The target is UPF0201 protein FP804_03650, from Archaea.

Target sequence: MNIIVETVCKPTEDKDKVKKAVLNLFPDLKIDYEGNRMRGTDSSLNRYKEILRESRIRDTARRILLRGKKGNKTVFKLNKQVAFVGKVCFAEEKHPLGDITVTIEDENIGSIIEEITSTKGEEK

Starting antibody Fv, with heavy (HC) and light (LC) chains each numbered sequentially: VH: QVQLVQSGAEMKKPGASVKVSCKASGYISDDDAIHWVRQAPGQGLEWMGWIEPDKGETNYAQKFQDWVTMTRDTSINTAYMELRLRSDDTAVYYCARDTLDDFFITLADWGQGTLVTVSS VL: DIQMTQSPSFLSASVGDRVTITCRASQGIYKTLAWYQQKPGKAPKLLIYAADKLQRGVPSRFGGSGSGTEFTLTISSLQPEDFATYYCQQLLNDPLTFGPGTKVEIK

Predicted complex (target, then binder):
Amino acid sequence: MNIIVETVCKPTEDKDKVKKAVLNLFPDLKIDYEGNRMRGTDSSLNRYKEILRESRIRDTARRILLRGKKGNKTVFKLNKQVAFVGKVCFAEEKHPLGDITVTIEDENIGSIIEEITSTKGEEK
Amino acid sequence: QVQLVQSGAEMKKPGASVKVSCKASGYISDDDAIHWVRQAPGQGLEWMGWIEPDKGETNYAQKFQDWVTMTRDTSINTAYMELRLRSDDTAVYYCARDTLDDFFITLADWGQGTLVTVSS
Amino acid sequence: DIQMTQSPSFLSASVGDRVTITCRASQGIYKTLAWYQQKPGKAPKLLIYAADKLQRGVPSRFGGSGSGTEFTLTISSLQPEDFATYYCQQLLNDPLTFGPGTKVEIK
């Protein structure tokens, strides 16, 4: 499994705050910068899976991750402002601040999507 | 700190277009989006869309998607909103610059507004 | 699209009164909400950002609260210059919709 996280850090944005927004959701990212673009790579969805469960948005996440599925990848976008406060909100429209783009690649991507979005067997 | 000065009032007929300008002065940044918001007489504020200056990226409210064009000339710090007019488009048209405070976006700087009157 | 509502649509109050205006979003918007004041013939003026943070230069009698779907603007002691229409705006997702406004008249 390979995870790529990308966002633009506009000149008016605080670079440390953009980094915090991303690391809140993917704390083990190895981040590189190229100009005003931030790109991180990781192999773990553990924190992201926890946040989806805590926020009770796994049904929405399942719909969006399946919609973004193409081949062995899924691509989805997250709201930067919400990520900054450690929560997940999917960005389905453009936003003036831009978005966080996440690509998950795995040979068994359908099973990965099911694993992180499943509510089966949970009692709350 | 930032001042947004808009072009003057316009009187137009249905089917004509209007192009409203919005010139920024004071603190200048090419990466803050310029939003356009209109207000019909006696009505509330209606968000129309934004233009991002660096790449010229736009996003319009669905209602305006085929009727509005937003552009920018960064050499003179001026944004433009061009609208193909219909009889119900009489309004004051505002430009506003977004700003980022504590990683939250708002519309902190506004132009004075441009009255566009559409009459047949 | 996220729909914004405000209550009341109109209120009349005396100088010195405490005024509370409510804004409701059709879905959770966290704290991505701003409040604006607009006087007749003038552009809107930002009062509150991030639901509860006072914009620089705004008098401390203005305050905001809320998160999720319900938000309030409070004026702790209404002044004559506070006669205006007040708008909320959600800033989570485009279109960045405004509430319909609350008109405050001073009695």
């Amino acid at each position: 499994m390979n995870i790529i996280v990308e966002t633009v850090c506009k000149p008016t944005e605080d670079k440390d705050k953009v980094k915090k927004a991303v690391l809140n959701l993917f704390p083990d990212l190895k981040i590189d910068y190229e100009g005003n673009r931030m790109r991180g790579t990781d192999s773990s969805l553990n924190r992201y899976k926890e946040i989806l469960r805590e926020s009770r948005i796994r049904d929405t996440a399942r719909r969006i991750l399946l919609r973004g599925k193409k081949g062995n990848k899924t691509v989805f976008k997250l709201n930067k402002q919400v990520a900054f406060v450690g929560k997940v909100c999917f960005a389905e429209e453009k936003h003036p601040l831009g978005d966080i783009t996440v690509t998950i690649e795995d040979e068994n991507i359908g099973s990965i999507i099911e694993e992180i979005t499943s509510t089966k067997g949970e009692e709350k | 700190q930032v001042q947004l000065v808009q072009s003057g009032a316009e009187m137009k007929k249905p089917g004509a277009s209007v192009k409203v300008s919005c010139k920024a002065s004071g603190y200048i940044s090419d990466d803050d989006a310029i939003h356009w918001v209109r207000q019909a007489p006696g009505q509330g504020l209606e968000w129309m869309g934004w233009i991002e200056p660096d790449k010229g990226e736009t996003n319009y409210a669905q209602k305006f998607q085929d009727w509005v064009t937003m552009t920018r000339d960064t050499s003179i710090n001026t944004a433009y909103m061009e609208l193909r007019l219909r009889s119900d488009d009489t309004a004051v048209y505002y430009c506003a610059r977004d700003t980022l405070d504590d990683f939250f976006i708002t519309l902190a700087d506004w132009g004075q507004g441009t009255l566009v009157t559409v009459s047949s | 699209d996220i729909q914004m509502t405000q209550s009341p649509s109109f209120l009349s109050a005396s100088v010195g009164d405490r005024v509370t205006i409510t804004c409701r979003a059709s879905q959770g918007i966290y704290k991505t909400l701003a409040w604006y004041q607009q006087k007749p013939g003038k552009a809107p003026k930002l009062l509150i950002y991030a639901a509860d943070k006072l914009q620089r230069g705004v008098p401390s009698r203005f305050g905001g609260s809320g998160s999720g779907t319900e938000f309030t603007l409070t004026i702790s002691s209404l002044q004559p210059e506070d006669f205006a229409t007040y708008y909320c705006q959600q800033l989570l997702n485009d279109p960045l919709t405004f509430g319909p406004g609350t008109k405050v008249e001073i009695k």

Nothing here is measured in an assay; every structure and every effect on binding is a model's prediction.

## HC D98E

Does the HC D98E mutant hold on to the target more tightly?

Prediction: Seemingly not; its grip loosens.

HC D98, in CDR-H3, only grazes target P96. Glutamate keeps the charge but reaches further, settling against that proline. HC A33 also gains contact with the proline, and HC I105 with target Q81. However, HC H35 and I105 lose the proline, and HC D31 loses a backbone hydrogen bond to target K10. The longer side chain probably displaces better-placed neighbours. The parent sequence, meaning the best design so far, remains the starting one.

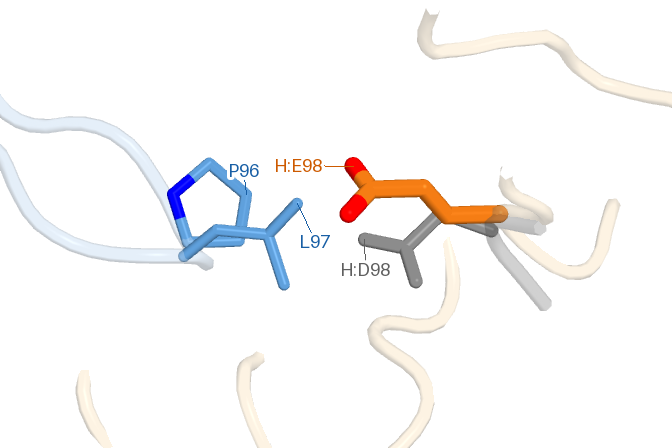
HC D98E beside target P96 and L97, with the old side chain in gray, the new one in orange and target residues in blue. These views use one predicted model apiece and draw its polar contacts as dashes; the discussion ignores those that don't recur across predictions.

## HC D98G

Can you tell me whether HC D98G improves or worsens binding?

Prediction: It worsens it greatly.

Without this side chain, the mutant cannot be placed reliably on the target. Losing a faint touch on target P96 hardly explains that. Since both lengthening and removing the aspartate do harm, it may help shape CDR-H3, and it stays.

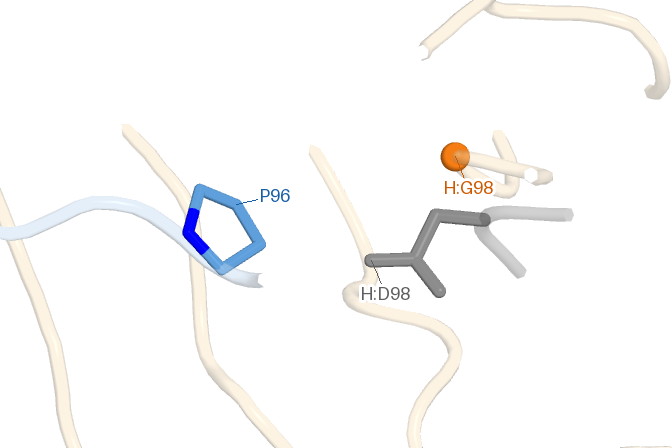
HC D98G with target P96.

## LC N93F

Does LC N93F impair binding to the target?

Prediction: Yes, binding is severely impaired.

LC N93, in CDR-L3, brushes target N79 and H95, whereas the phenylalanine mutant has no dependable binding position. The preceding residues, LC L91 and L92, make backbone hydrogen bonds to the target, and a bulky ring in place of a small amide may disturb their alignment. The substitution is dropped.

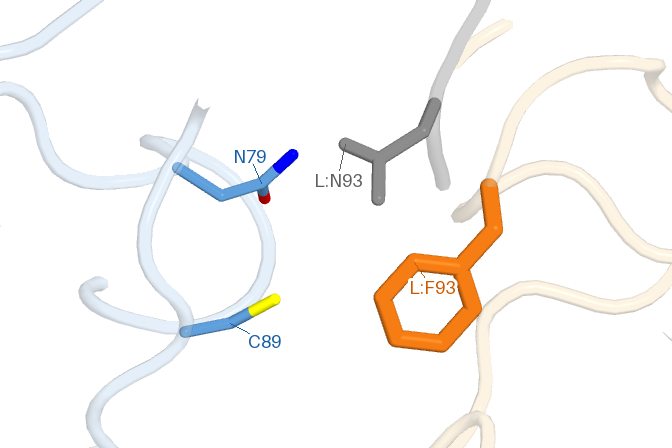
LC N93F with target N79 and C89.

## HC I105V

Does the HC I105V mutant grip the target more firmly?

Prediction: Seemingly not; its grip loosens sharply.

HC I105, in CDR-H3, rests against target H95 and P96 while its backbone hydrogen-bonds to target Q81. Valine is just one carbon smaller, yet the model no longer finds a convincing complex. Isoleucine's extra reach may be needed to seat the loop, so the parent sequence keeps it.

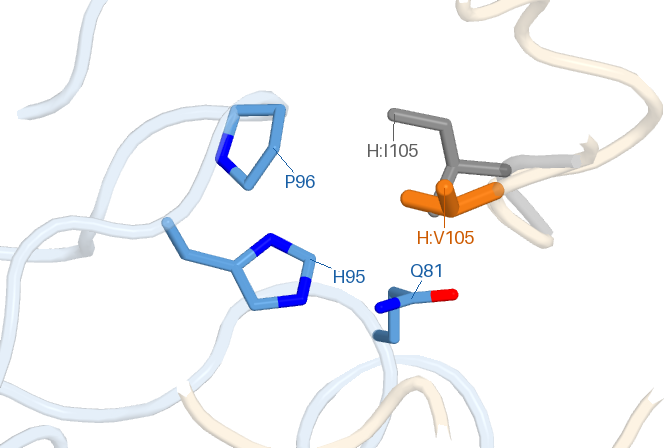
HC I105V with target Q81, H95 and P96.

## HC F103Y

Is binding improved or worsened by HC F103Y?

Prediction: It is improved.

HC F103, in CDR-H3, lies against target K17, V18, A21, K80, Q81 and F84, a largely helical surface. Tyrosine keeps these contacts except A21, and adds both packing and a hydrogen bond with target E13. Elsewhere, HC D31 loses its backbone hydrogen bond to target K10, and HC E57 loses its packing against target K94.

Tyrosine plausibly suits this spot because its ring covers the nonpolar surface while its hydroxyl can serve a nearby carboxylate. This mutant becomes the parent sequence.

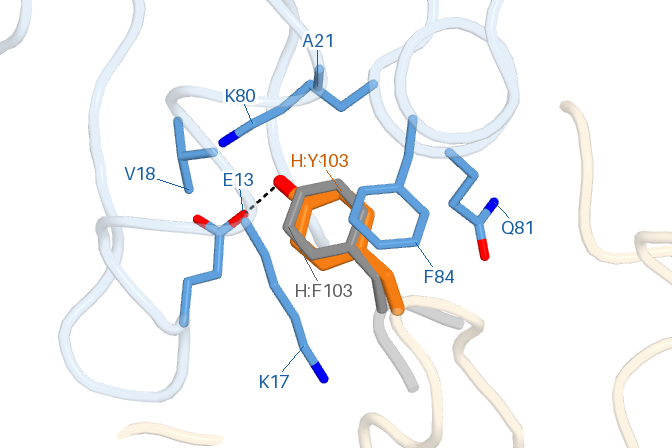
HC F103Y among target E13, K17, V18, A21, K80, Q81 and F84.

## LC L91A and D94N

Do LC L91A and LC D94N together impair binding?

Prediction: Yes, and badly.

In CDR-L3 of the parent sequence, the LC L91 backbone hydrogen-bonds to target Q81 and H95, and LC D94 leans on target K94. The double mutant yields no trustworthy arrangement. Alanine may leave the bonding backbone poorly supported, while asparagine removes a negative charge beside a lysine. Either could be responsible, and neither is kept.

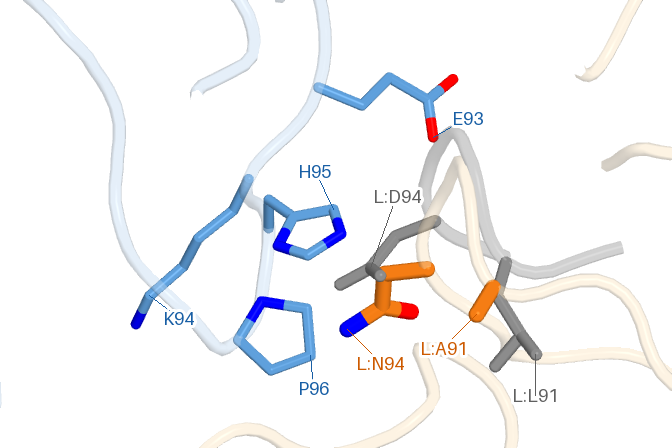
LC L91A and D94N with target E93, K94, H95 and P96.

## HC Y103N

Does the HC Y103N mutant hold the target more tightly?

Prediction: Seemingly not; its hold is much weaker.

The tyrosine's bond to target E13 and its packing on the helical surface disappear. HC N103 turns up elsewhere, against target R62 and R63, hydrogen-bonding to the backbone of target D59 and, through its own backbone, to target R62. Asparagine can form hydrogen bonds, but it apparently cannot replace the ring at the original site. Tyrosine stays.

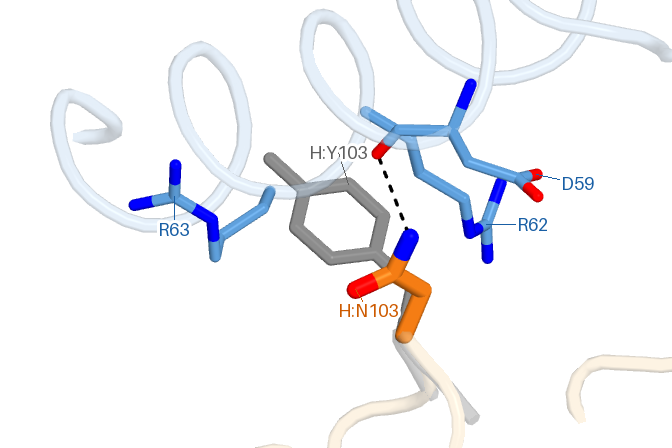
HC Y103N with target D59, R62 and R63, the earlier binder overlaid on the mutant's pose.

## HC Y103K

Can you tell whether HC Y103K helps or hurts binding?

Prediction: It hurts it greatly.

A lysine might in principle pair with target E13, but no credible binding geometry emerges. It lacks the flat face that tyrosine lays against target V18 and F84, and it would bring positive charge near target K17 and K80. As with asparagine, the missing ring is a likely cause, and the parent sequence stands.

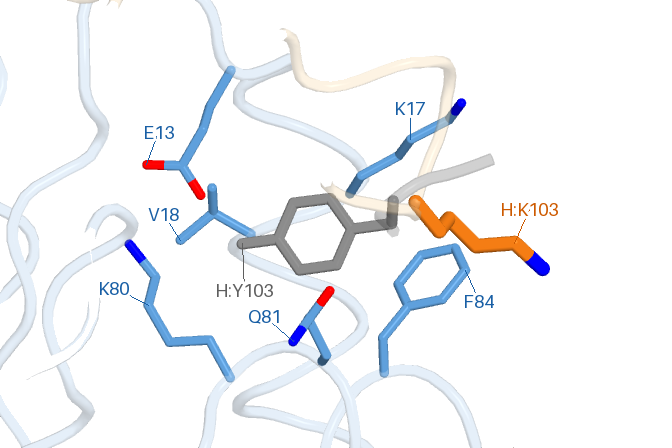
HC Y103K overlaid on the earlier design's pose, with target E13, K17, V18, K80, Q81 and F84.

## HC D31G and F104V

Does combining HC D31G with HC F104V impair binding?

Prediction: No, it improves binding.

HC D31, in CDR-H1, sits against target P11, whereas glycine merely skims target P11 and T12. HC F104, in CDR-H3, contacts target V85, whereas valine makes only a glancing contact with target Q81. HC Y103 also loses touch with target V18.

These thinner contacts do not explain the gain. Smaller residues may let the loops settle more comfortably, but neither substitution can be credited alone. Both enter the parent sequence.

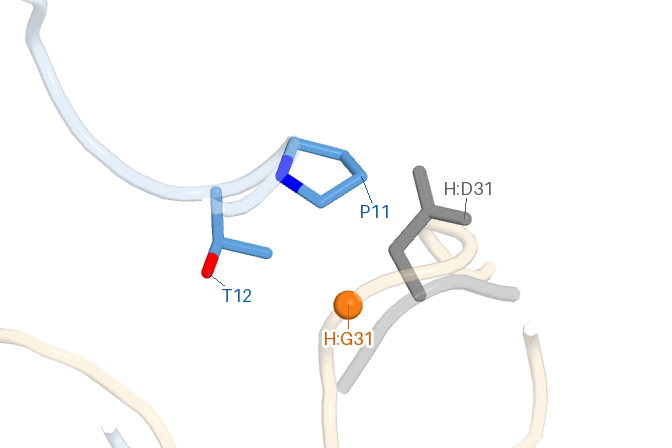
HC D31G with target P11 and T12.

## HC S29W

Does the HC S29W mutant cling more tightly to the target?

Prediction: Seemingly yes.

HC S29, in CDR-H1, lies at the fringe of target P11 and T12. Tryptophan, despite its size, makes no consistent contact with the target, so direct packing cannot account for the result. An effect on the loop's own shape is possible. HC W29 is carried into the parent sequence.

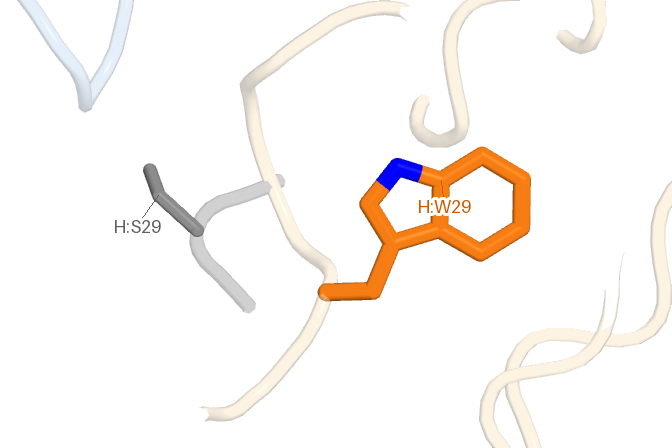
HC S29W, the earlier binder overlaid on the mutant's pose, with no target residue near enough to draw.

## HC V104A and LC N93Q

Do HC V104A and LC N93Q together improve or worsen binding?

Prediction: They worsen it greatly.

HC V104 lightly touches target Q81, and LC N93 does the same to target N79 and H95. Neither replacement keeps a stable contact, and the antibody docks differently. The earlier result with LC N93F suggests that this asparagine is hard to replace, but the smaller HC side chain could matter too. Both substitutions are discarded.

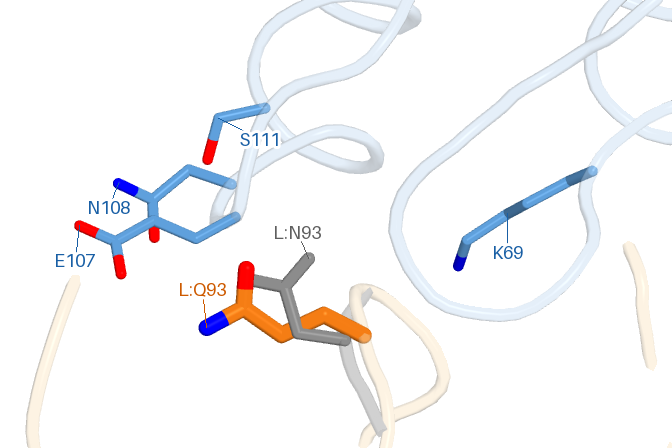
LC N93Q with target K69, E107, N108 and S111, the earlier binder overlaid on the mutant's pose.

## HC Y103G

Is binding impaired by HC Y103G?

Prediction: Yes, severely.

In the current parent sequence, HC Y103 hydrogen-bonds to target E13 and nestles among target E13, K17, K80, Q81, F84 and L97. Glycine has no side chain to offer them, and the model cannot settle on a bound structure. Together with asparagine and lysine, this points to an aromatic anchor at this position. Tyrosine is retained.

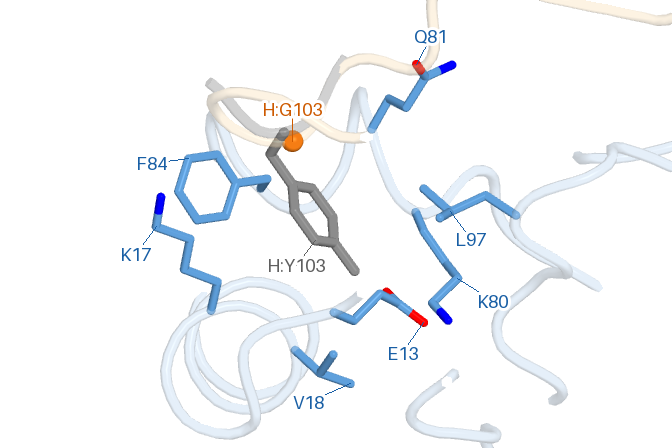
HC Y103G overlaid on the earlier design's pose, with target E13, K17, V18, K80, Q81, F84 and L97.

## HC T58N

Does the HC T58N mutant hold on more tightly?

Prediction: Seemingly not; its grip stays similar.

HC T58, in CDR-H2, hydrogen-bonds to target K94 through its backbone, and asparagine does likewise. The exchange is probably tolerated because that bond does not use the side chain. With no clear gain, the parent sequence keeps threonine.

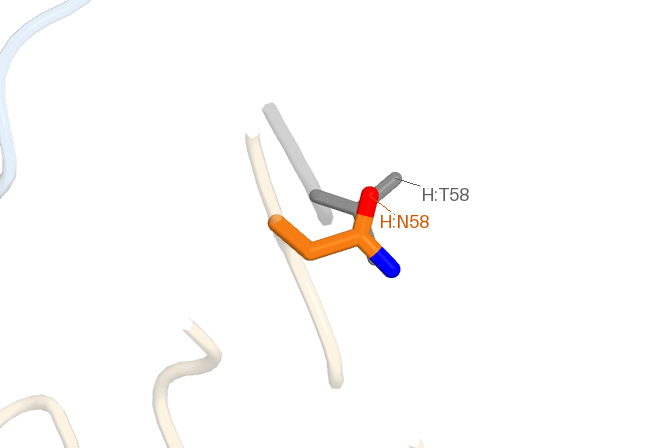
HC T58N, with no target residue near enough to draw.

## LC L96T

Can you tell me whether LC L96T strengthens or weakens binding?

Prediction: It weakens it.

LC L96, in CDR-L3, presses against target P96, a contact that the shorter, more polar threonine fails to sustain. HC H35 also loses the proline, HC Y103 loses target L97, and LC T32 loses target Q81. Leucine seems to complete a snug enclosure for the proline ring, with effects across both chains, and it stays.

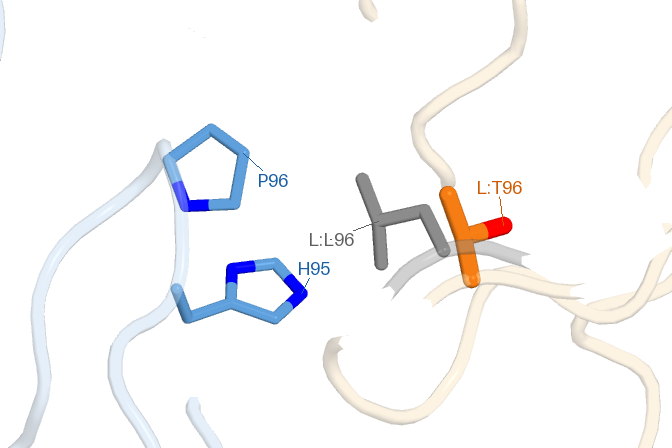
LC L96T with target H95 and P96.

## HC G31S and I105Y

Do HC G31S and HC I105Y together impair binding?

Prediction: Yes, binding is impaired.

HC S31 makes firmer contact with target P11 than glycine does. HC Y105 keeps isoleucine's contacts with target H95, P96 and L97 but loses the backbone hydrogen bond to target Q81.

Around them, HC D102 gains a salt bridge with target K17, and LC D94 a backbone-to-backbone hydrogen bond with target K94. HC Y103 regains target V18 but loses target Q81 and L97, and HC H35 loses target P96. The larger ring may crowd the centre of the interface, though its effect cannot be separated from the serine's. Neither is adopted.

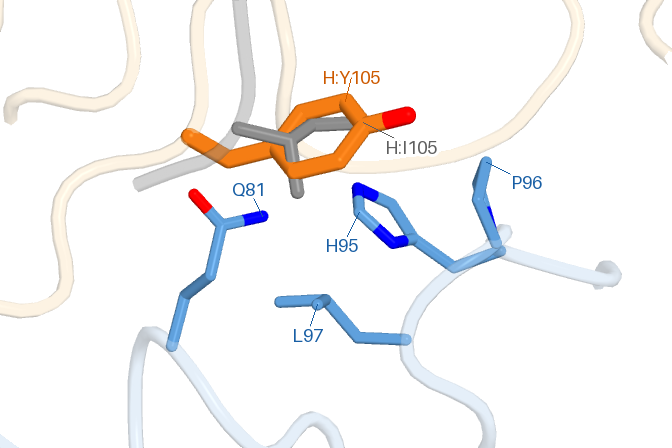
HC I105Y with target Q81, H95, P96 and L97.

## LC T32N

Does the LC T32N mutant grip the target more tightly?

Prediction: Seemingly not; its grip loosens a great deal.

LC T32, in CDR-L1, fits against target Q81. With asparagine, the antibody adopts another pose, in which LC N32 hydrogen-bonds to target R62 and E114. The compact threonine may fit beside the target's glutamine where a longer amide does not. The parent sequence is unchanged.

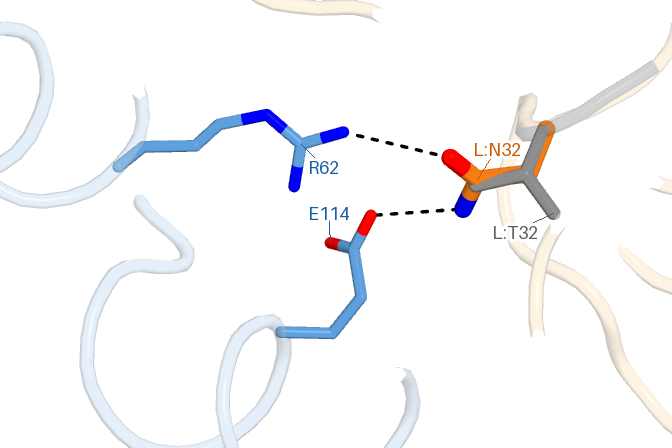
LC T32N with target R62 and E114, the earlier binder overlaid on the mutant's pose.

## What the target asks of a binder

The best design carries HC S29W, D31G, F103Y and F104V. It is predicted to bind far better than the starting antibody, with a confidently modelled interface.

Final sequence: VH: QVQLVQSGAEMKKPGASVKVSCKASGYIWDGDAIHWVRQAPGQGLEWMGWIEPDKGETNYAQKFQDWVTMTRDTSINTAYMELRLRSDDTAVYYCARDTLDDYVITLADWGQGTLVTVSS VL: DIQMTQSPSFLSASVGDRVTITCRASQGIYKTLAWYQQKPGKAPKLLIYAADKLQRGVPSRFGGSGSGTEFTLTISSLQPEDFATYYCQQLLNDPLTFGPGTKVEIK

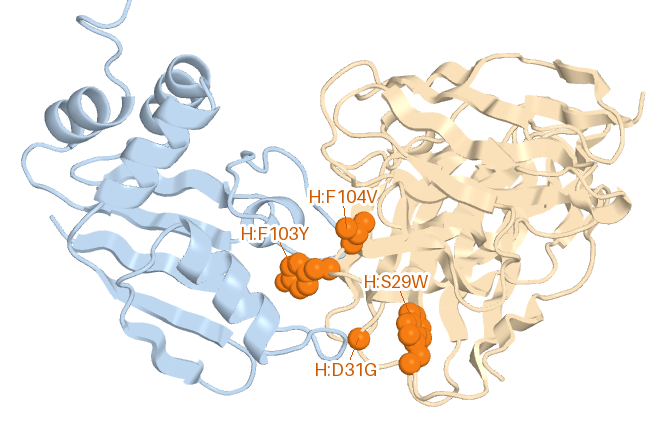
The whole final complex, with the target in pale blue, the binder in pale orange and side chains that differ from the start as orange spheres.

The predictions favor an aromatic residue at HC 103, preferably tyrosine, to cover the surface around target K17, K80, Q81 and F84 and hydrogen-bond to target E13. Around target H95, P96 and L97, they favor closely fitted nonpolar side chains, notably HC I105 and LC L96, alongside HC H35, W50 and L100.

The modelled interface also uses backbone hydrogen bonds from HC I105 and LC L91 to target Q81, and from LC L92 to target N79. Target K94 meets HC E57 in a salt bridge, with HC T58, HC N59 and LC D94 nearby, and LC Y30 covers target V82, K87 and C89. At the edges, the predictions favor HC W29 and the pairing of HC G31 with V104, for reasons the contacts leave open.

They argue against removing the ring at HC 103, shortening HC I105 or LC L96, and replacing HC D98, LC T32 or LC N93. Even a residue that scarcely meets this target can be costly to change, and new contacts do not reliably make up for disturbing those around target Q81 and P96.